# Designing a minibinder against a DUF86 protein

An aspartate stood out at this site, a negative charge on a helix beside a stretch of leucine, valine and methionine side chains. It belonged to the target, a DUF86 domain-containing protein from Candidatus Roizmanbacteria.

Target sequence: MKRKGLERIIHIKECIEKILNATRTTTRAGLENDDILFTALTRWIEIIGEAAKYVPDEIVSAFPQIPWKEMAGMRDIVAHDYDDVDVDEIWNVVQKDIPLLKTELDKIPIT

Starting binder, 74 residues: MKNPADMTPEELLEELDRMRDEYRRIAKKNGIDTDDFDEIIDLAKKAVETGNDFGLHFLIFWAAQMLRWIRKRQ

Predicted complex (target, then binder):
Amino acid sequence: MKRKGLERIIHIKECIEKILNATRTTTRAGLENDDILFTALTRWIEIIGEAAKYVPDEIVSAFPQIPWKEMAGMRDIVAHDYDDVDVDEIWNVVQKDIPLLKTELDKIPIT
Amino acid sequence: MKNPADMTPEELLEELDRMRDEYRRIAKKNGIDTDDFDEIIDLAKKAVETGNDFGLHFLIFWAAQMLRWIRKRQ
Repeated sequence: MKRKGLERIIHIKECIEKILNATRTTTRAGLENDDILFTALTRWIEIIGEAAKYVPDEIVSAFPQIPWKEMAGMRDIVAHDYDDVDVDEIWNVVQKDIPLLKTELDKIPIT
Repeated sequence: MKNPADMTPEELLEELDRMRDEYRRIAKKNGIDTDDFDEIIDLAKKAVETGNDFGLHFLIFWAAQMLRWIRKRQ
């Protein structure tokens, strides 16, 4: 596996760990009232999306169960401002898709 | 508390379809192509067909951002 491809996976996994650690004891209501946490989660999600764009085809093809295109789409937004990102959008990504993504990414050999 | 995370894949697709209808309406009026939103719908339909909701909340997030973006252009 090429070093740049491995670094993309490592960066995604690092952001996932930050998200999971930051939200381990957080409720939805807690997130709604924590502007710093909300901003951090949004940024980590954007980084995941950007890194997903550059995961090598070799890895994408080997792990087709991972929603690579959907991940990349999270960064593929024309608007420059996220004025009204809904807390539920972030909360649901964090609660539903992020844990599954961690499980599947952990299957990728990093050596 | 009602949580969208409890929606079935079919219910999530219905939500995406409603968002697409609004997006297309605005896009048509403003000469904006709909290719990216159509891709979101195609991915969501594939997920529903396979009974797999992994990534559907990524798609909801992507669609919501596009919809907010296009609403500012009308």

All structures and outcomes here were computed, and none was confirmed by experiment. Each variant was compared with its parent, the best design up to that point.

## 1. Leu56→Tyr

Leu56, in the binder's third helix, only grazed target Asp97. With tyrosine swapped in, the variant was predicted to bind much like the parent and was not kept. The ring made equally little contact, suggesting that extra bulk here had little to engage.

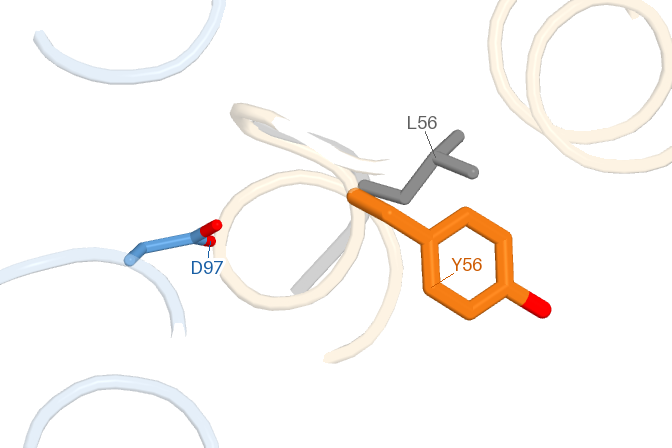
Leu56→Tyr beside target Asp97, with the old side chain gray, the new one orange and the target blue. These views use one predicted model apiece and draw its polar contacts as dashes; the text goes by what most predictions agree on, which may be fewer bonds.

## 2. Ala5→Trp and Gly55→Ile

These binder loop residues made backbone hydrogen bonds, Ala5 to target Lys96 and Gly55 to target Asp97. When binding was assessed, the prediction was far weaker than for the parent. No reliable pose emerged. Either larger side chain might have obstructed a close backbone approach.

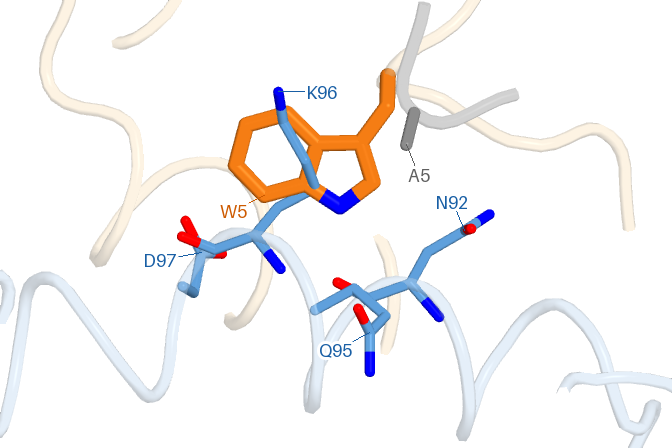
Ala5→Trp laid onto the parent's pose, near target Asn92, Gln95, Lys96 and Asp97.

## 3. Leu56→Arg and Phe61→Tyr

Binder Leu56 lay at the edge of the interface, while Phe61 rested against target Ile45, Met74, Glu89 and Ile90. In silico, affinity declined sharply. The complex was too uncertain to interpret. Burying a hydroxyl among mostly nonpolar groups could have been costly, but the arginine could not be ruled out.

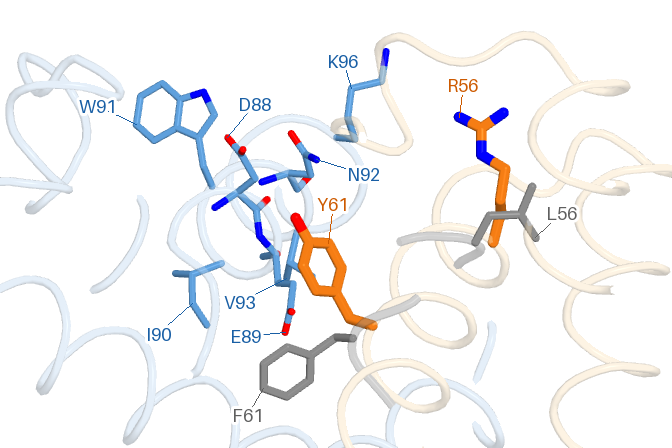
Phe61→Tyr and Leu56→Arg laid onto the parent's pose, near target Glu89, Ile90, Val93 and Lys96.

## 4. Glu39→Met and Leu59→Tyr

Glu39, in the binder's second helix, formed a salt bridge with target Lys69, and Leu59, in the third, leaned on target Glu70. Swapping in both replacements gave a far weaker predicted binder.

Met39 hardly reached the lysine, although Tyr59 kept the glutamate contact and added a hydrogen bond. The lost charge pair, the larger ring or both may have outweighed that bond.

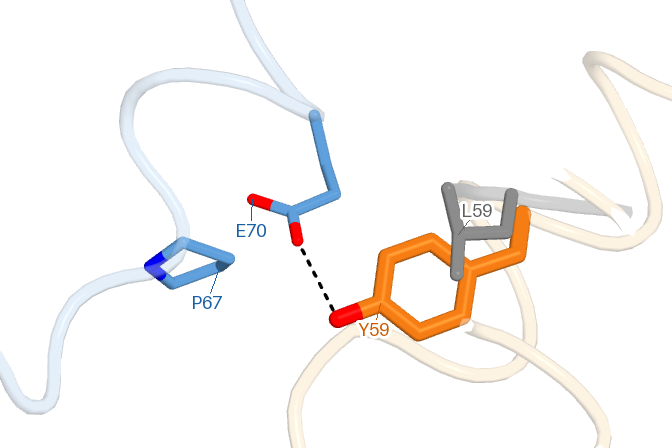
Leu59→Tyr with target Pro67 and Glu70.

## 5. Gly55→Lys

Binder Gly55 sat just before the third helix, its backbone bonded to target Asp97. Assessed computationally, the variant bound far less strongly than the parent and had no dependable pose. Lysine might seem a natural partner for aspartate, but this position probably lacked room for its side chain or needed glycine's backbone flexibility.

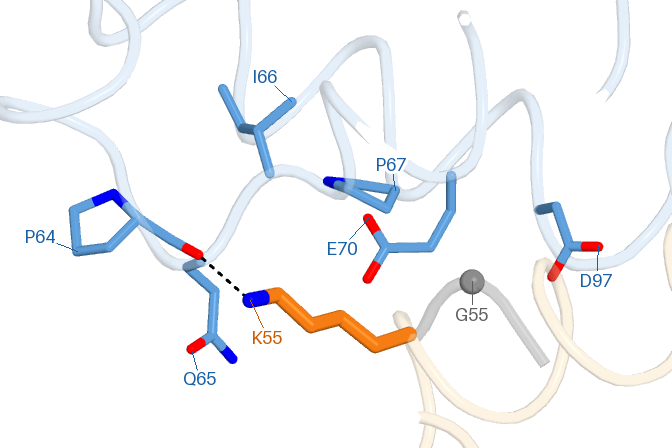
Gly55→Lys near target Ile66, Pro67, Glu70 and Asp97.

## 6. Phe61→Leu

The ring of binder Phe61, partway along the third helix, touched target Ile45, Met74, Glu89 and Ile90. Computed affinity improved, and this variant became the parent.

Leu61 retained target Met74 and Glu89, gave up both isoleucines and reached Val93. Binder Trp62 also gained target Met74, and binder Gln65 gained target Val85. A smaller, still hydrophobic side chain may have let the helix settle more comfortably.

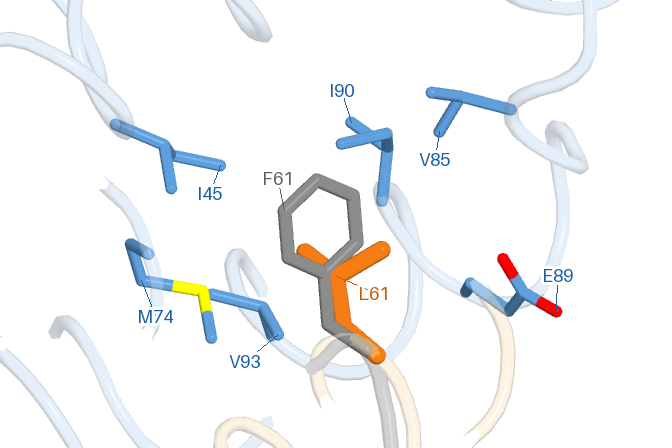
Phe61→Leu among target Ile45, Met74, Glu89, Ile90 and Val93.

## 7. Arg68→Lys

Farther along that helix, binder Arg68 formed a salt bridge with target Glu89 and a hydrogen bond to the backbone of target Asp84. With lysine swapped in, predicted binding stayed about level, and the parent was retained. Lys68 reproduced both interactions, so a long, positively charged side chain appeared sufficient.

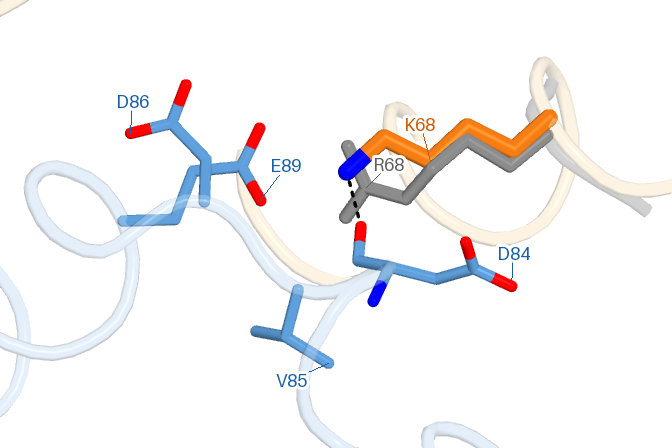
Arg68→Lys with target Asp84, Val85, Asp86 and Glu89.

## 8. Glu39→Asp

Binder Glu39 still paired with target Lys69. On assessment, the variant was expected to bind about as strongly as the parent, which stayed in place.

The shorter aspartate made no steady target contact, so the salt bridge seemed dispensable. This cast suspicion on Tyr59 in variant 4, although methionine there had also removed a negative charge.

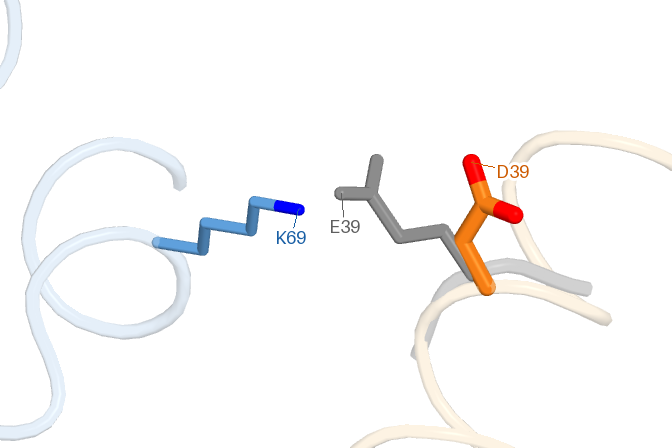
Glu39→Asp beside target Lys69.

## 9. Ala5→Lys and Phe54→Lys

Binder Ala5 bonded through its backbone to target Lys96, while the loop residue Phe54 covered target Pro67, Leu100, Leu101 and Glu104. In silico, affinity fell steeply, and the binder could not be placed reliably. A charge on that largely nonpolar patch was a plausible cause, though neither replacement was tested alone.

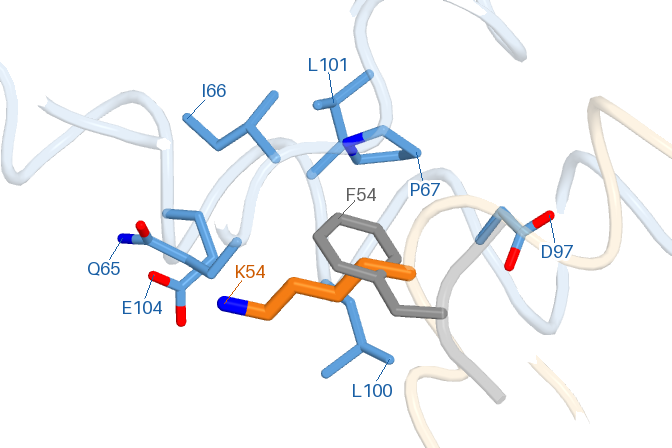
Phe54→Lys laid onto the parent's pose, near target Pro67, Leu100, Leu101 and Glu104.

## 10. Phe58→Val

From the third helix, binder Phe58 nestled among target Glu70, Met71, Met74, Val93, Asp97 and Leu101. Swapping in valine left a far weaker binder in the prediction.

Val58 lost target Met71, Val93 and Leu101, along with the backbone hydrogen bond to Asp97. Valine was probably too short to fill the pocket, and its branching near the backbone generally suits helices poorly.

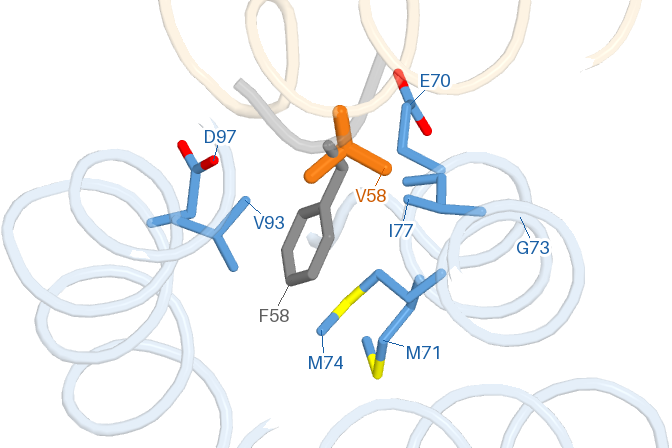
Phe58→Val among target Glu70, Met71, Met74, Val93 and Asp97.

## 11. Gly55→Ala and Gln65→Arg

Binder Gly55 bonded to target Asp97, and binder Gln65, in the third helix, touched target Ile77 and Val85. Modelled binding proved far weaker than the parent's, with no trustworthy pose. Even a methyl group might have been too much at position 55, but the arginine could also have been responsible.

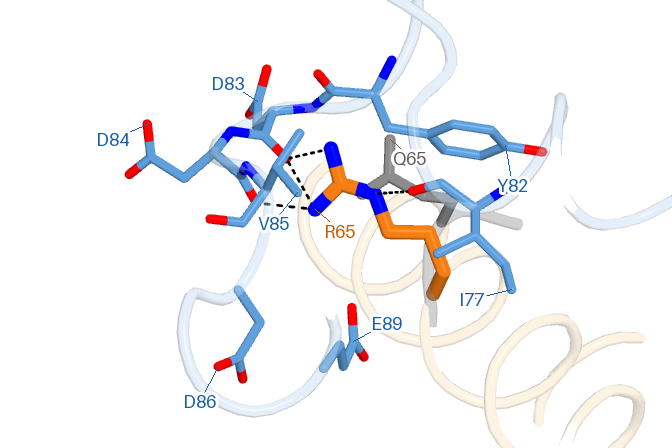
Binder Gln65→Arg near target Ile77, Asp84, Val85 and Glu89.

## 12. His57→Asn and Arg73→Leu

Early in the third helix, binder His57 touched target Asn92, Val93 and Lys96, and its backbone bonded to Asp97. Binder Arg73, at the far end, had no steady target partner. Computed affinity improved, and both replacements were carried forward.

Asn57 kept the backbone bond and now lay against target Asp97 instead of Lys96, while Leu73 remained out of contact. Binder Asn3 gained hydrogen bonds to target Asp88 and Asn92, but these had also appeared in variant 7 without benefit. A closer fit at position 57 was plausible, yet neither replacement could be credited alone.

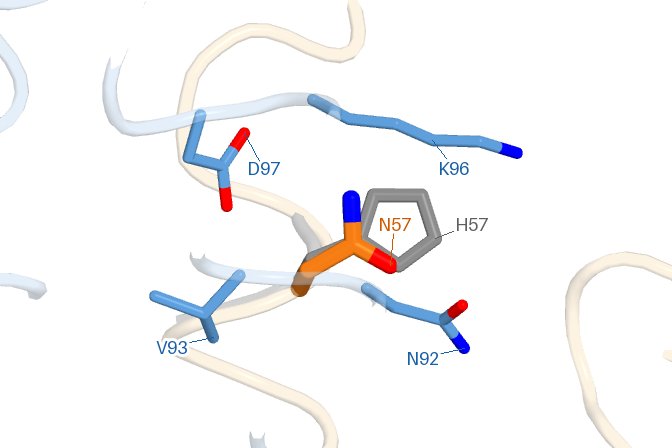
His57→Asn with target Asn92, Val93, Lys96 and Asp97.

## 13. Gly55→Arg and Phe58→Ile

Both binder residues made backbone bonds to target Asp97, and Phe58 also filled the methionine-lined pocket. With these replacements swapped in, the binder was predicted to be far weaker, and its pose was unresolved. Each position had already proved sensitive alone, so either could have contributed.

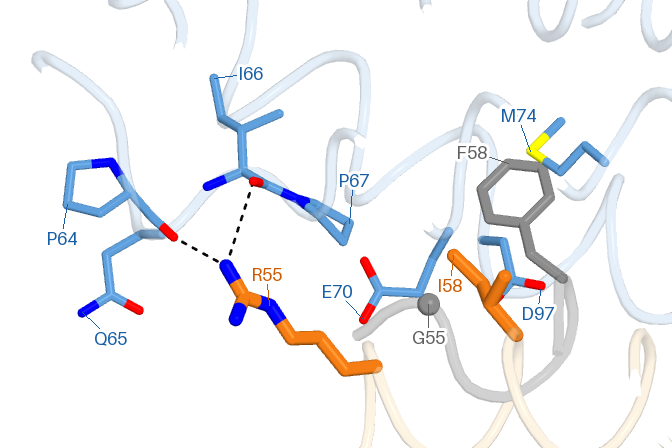
Phe58→Ile and Gly55→Arg near target Pro67, Glu70, Met74 and Asp97.

## 14. Gln65→Asn and Met66→Lys

Binder Gln65 touched target Ile77 and Val85 and hydrogen-bonded to the Ile77 backbone, whereas its neighbor Met66 had no lasting target contact. When assessed, predicted binding roughly matched the parent's, and neither replacement was kept. Asn65 held only the packing against the isoleucine and Lys66 found no partner, suggesting that the lost interactions mattered little.

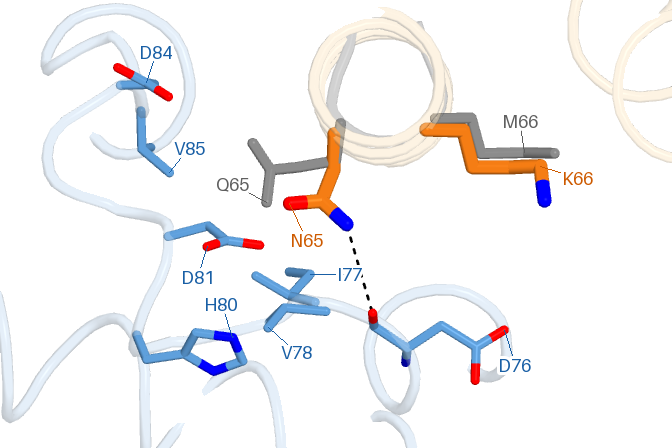
Binder Gln65→Asn and Met66→Lys near target Ile77, His80, Asp84 and Val85.

## 15. Phe54→Trp

Binder Phe54 lay against target Gln65, Pro67, Leu100, Leu101 and Glu104. In silico, affinity dropped far below the parent's.

Trp54 kept those contacts and added target Ile66, and binder Asn57 gained a hydrogen bond to target Asp97. However, binder Gly55 lost its backbone bond to that aspartate. The larger ring may have displaced the loop, costing more than the new contacts supplied.

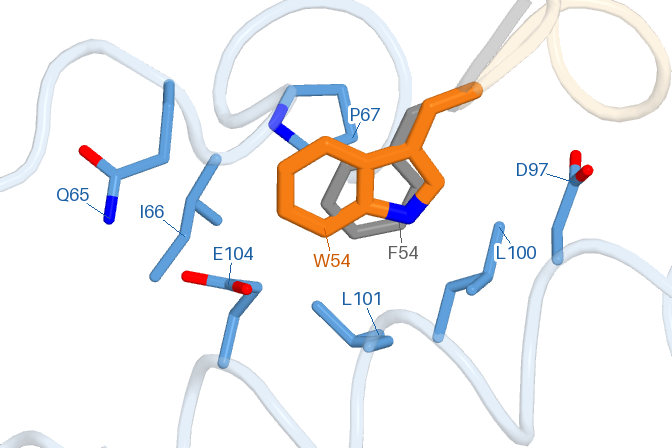
Phe54→Trp among target Ile66, Pro67, Asp97, Leu100 and Leu101.

## 16. Gln65→Asn

Binder Gln65, which reached target Ile77 and Val85, was now replaced alone. The swap left predicted binding about equal to the parent's and was not kept. Asn65 again touched only the isoleucine, without the hydrogen bond, so Lys66 had probably not masked a loss in variant 14.

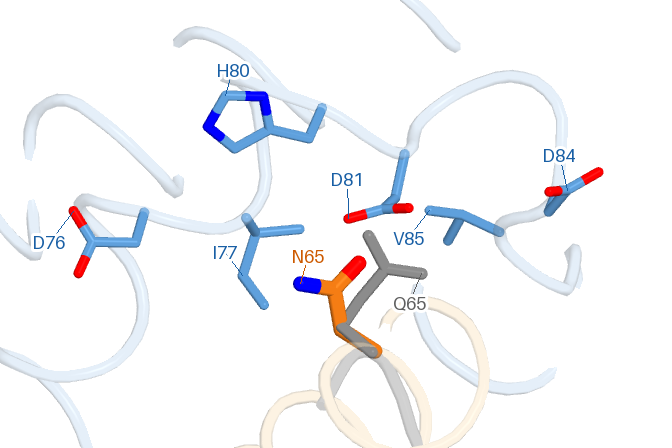
Binder Gln65→Asn near target Ile77, Asp81, Asp84 and Val85.

## The resulting design and what the target favored

The best design was variant 12, carrying His57→Asn, Phe61→Leu and Arg73→Leu. Its interface was modelled with confidence, and its predicted binding was far better than that of the starting design.

Final sequence: MKNPADMTPEELLEELDRMRDEYRRIAKKNGIDTDDFDEIIDLAKKAVETGNDFGLNFLILWAAQMLRWIRKLQ

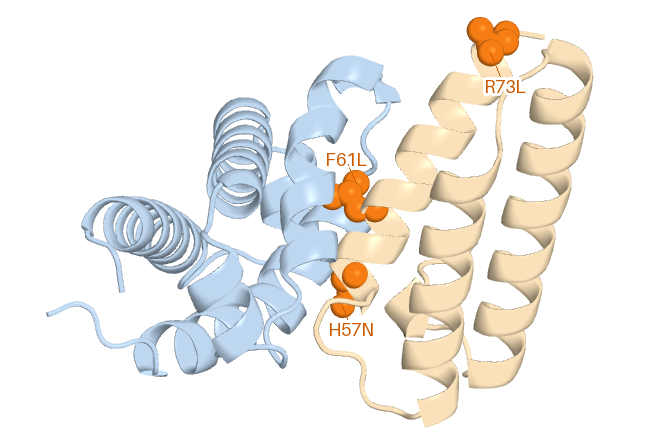
The final complex, with the target pale blue, the binder pale orange and side chains differing from the start as orange spheres.

The predictions favored a close backbone approach to target Asp97 from binder positions 55, 57 and 58. Glycine suited position 55, and every variant that replaced it fared far worse, although only lysine was tested alone. Phenylalanine suited both the proline and leucine patch under position 54 and the methionine-lined pocket under 58. Leucine was preferred to phenylalanine at 61, and Asn57 was favored in combination with Leu73.

The polar edge was more permissive, accepting arginine or lysine at binder position 68, either acid at 39 and either amide at 65. The predictions argued against adding a side chain at 55, enlarging the ring at 54 or shrinking the one at 58. Less conclusively, since these came in pairs, they also disfavored lysine at 54 and tyrosine at 59 or 61.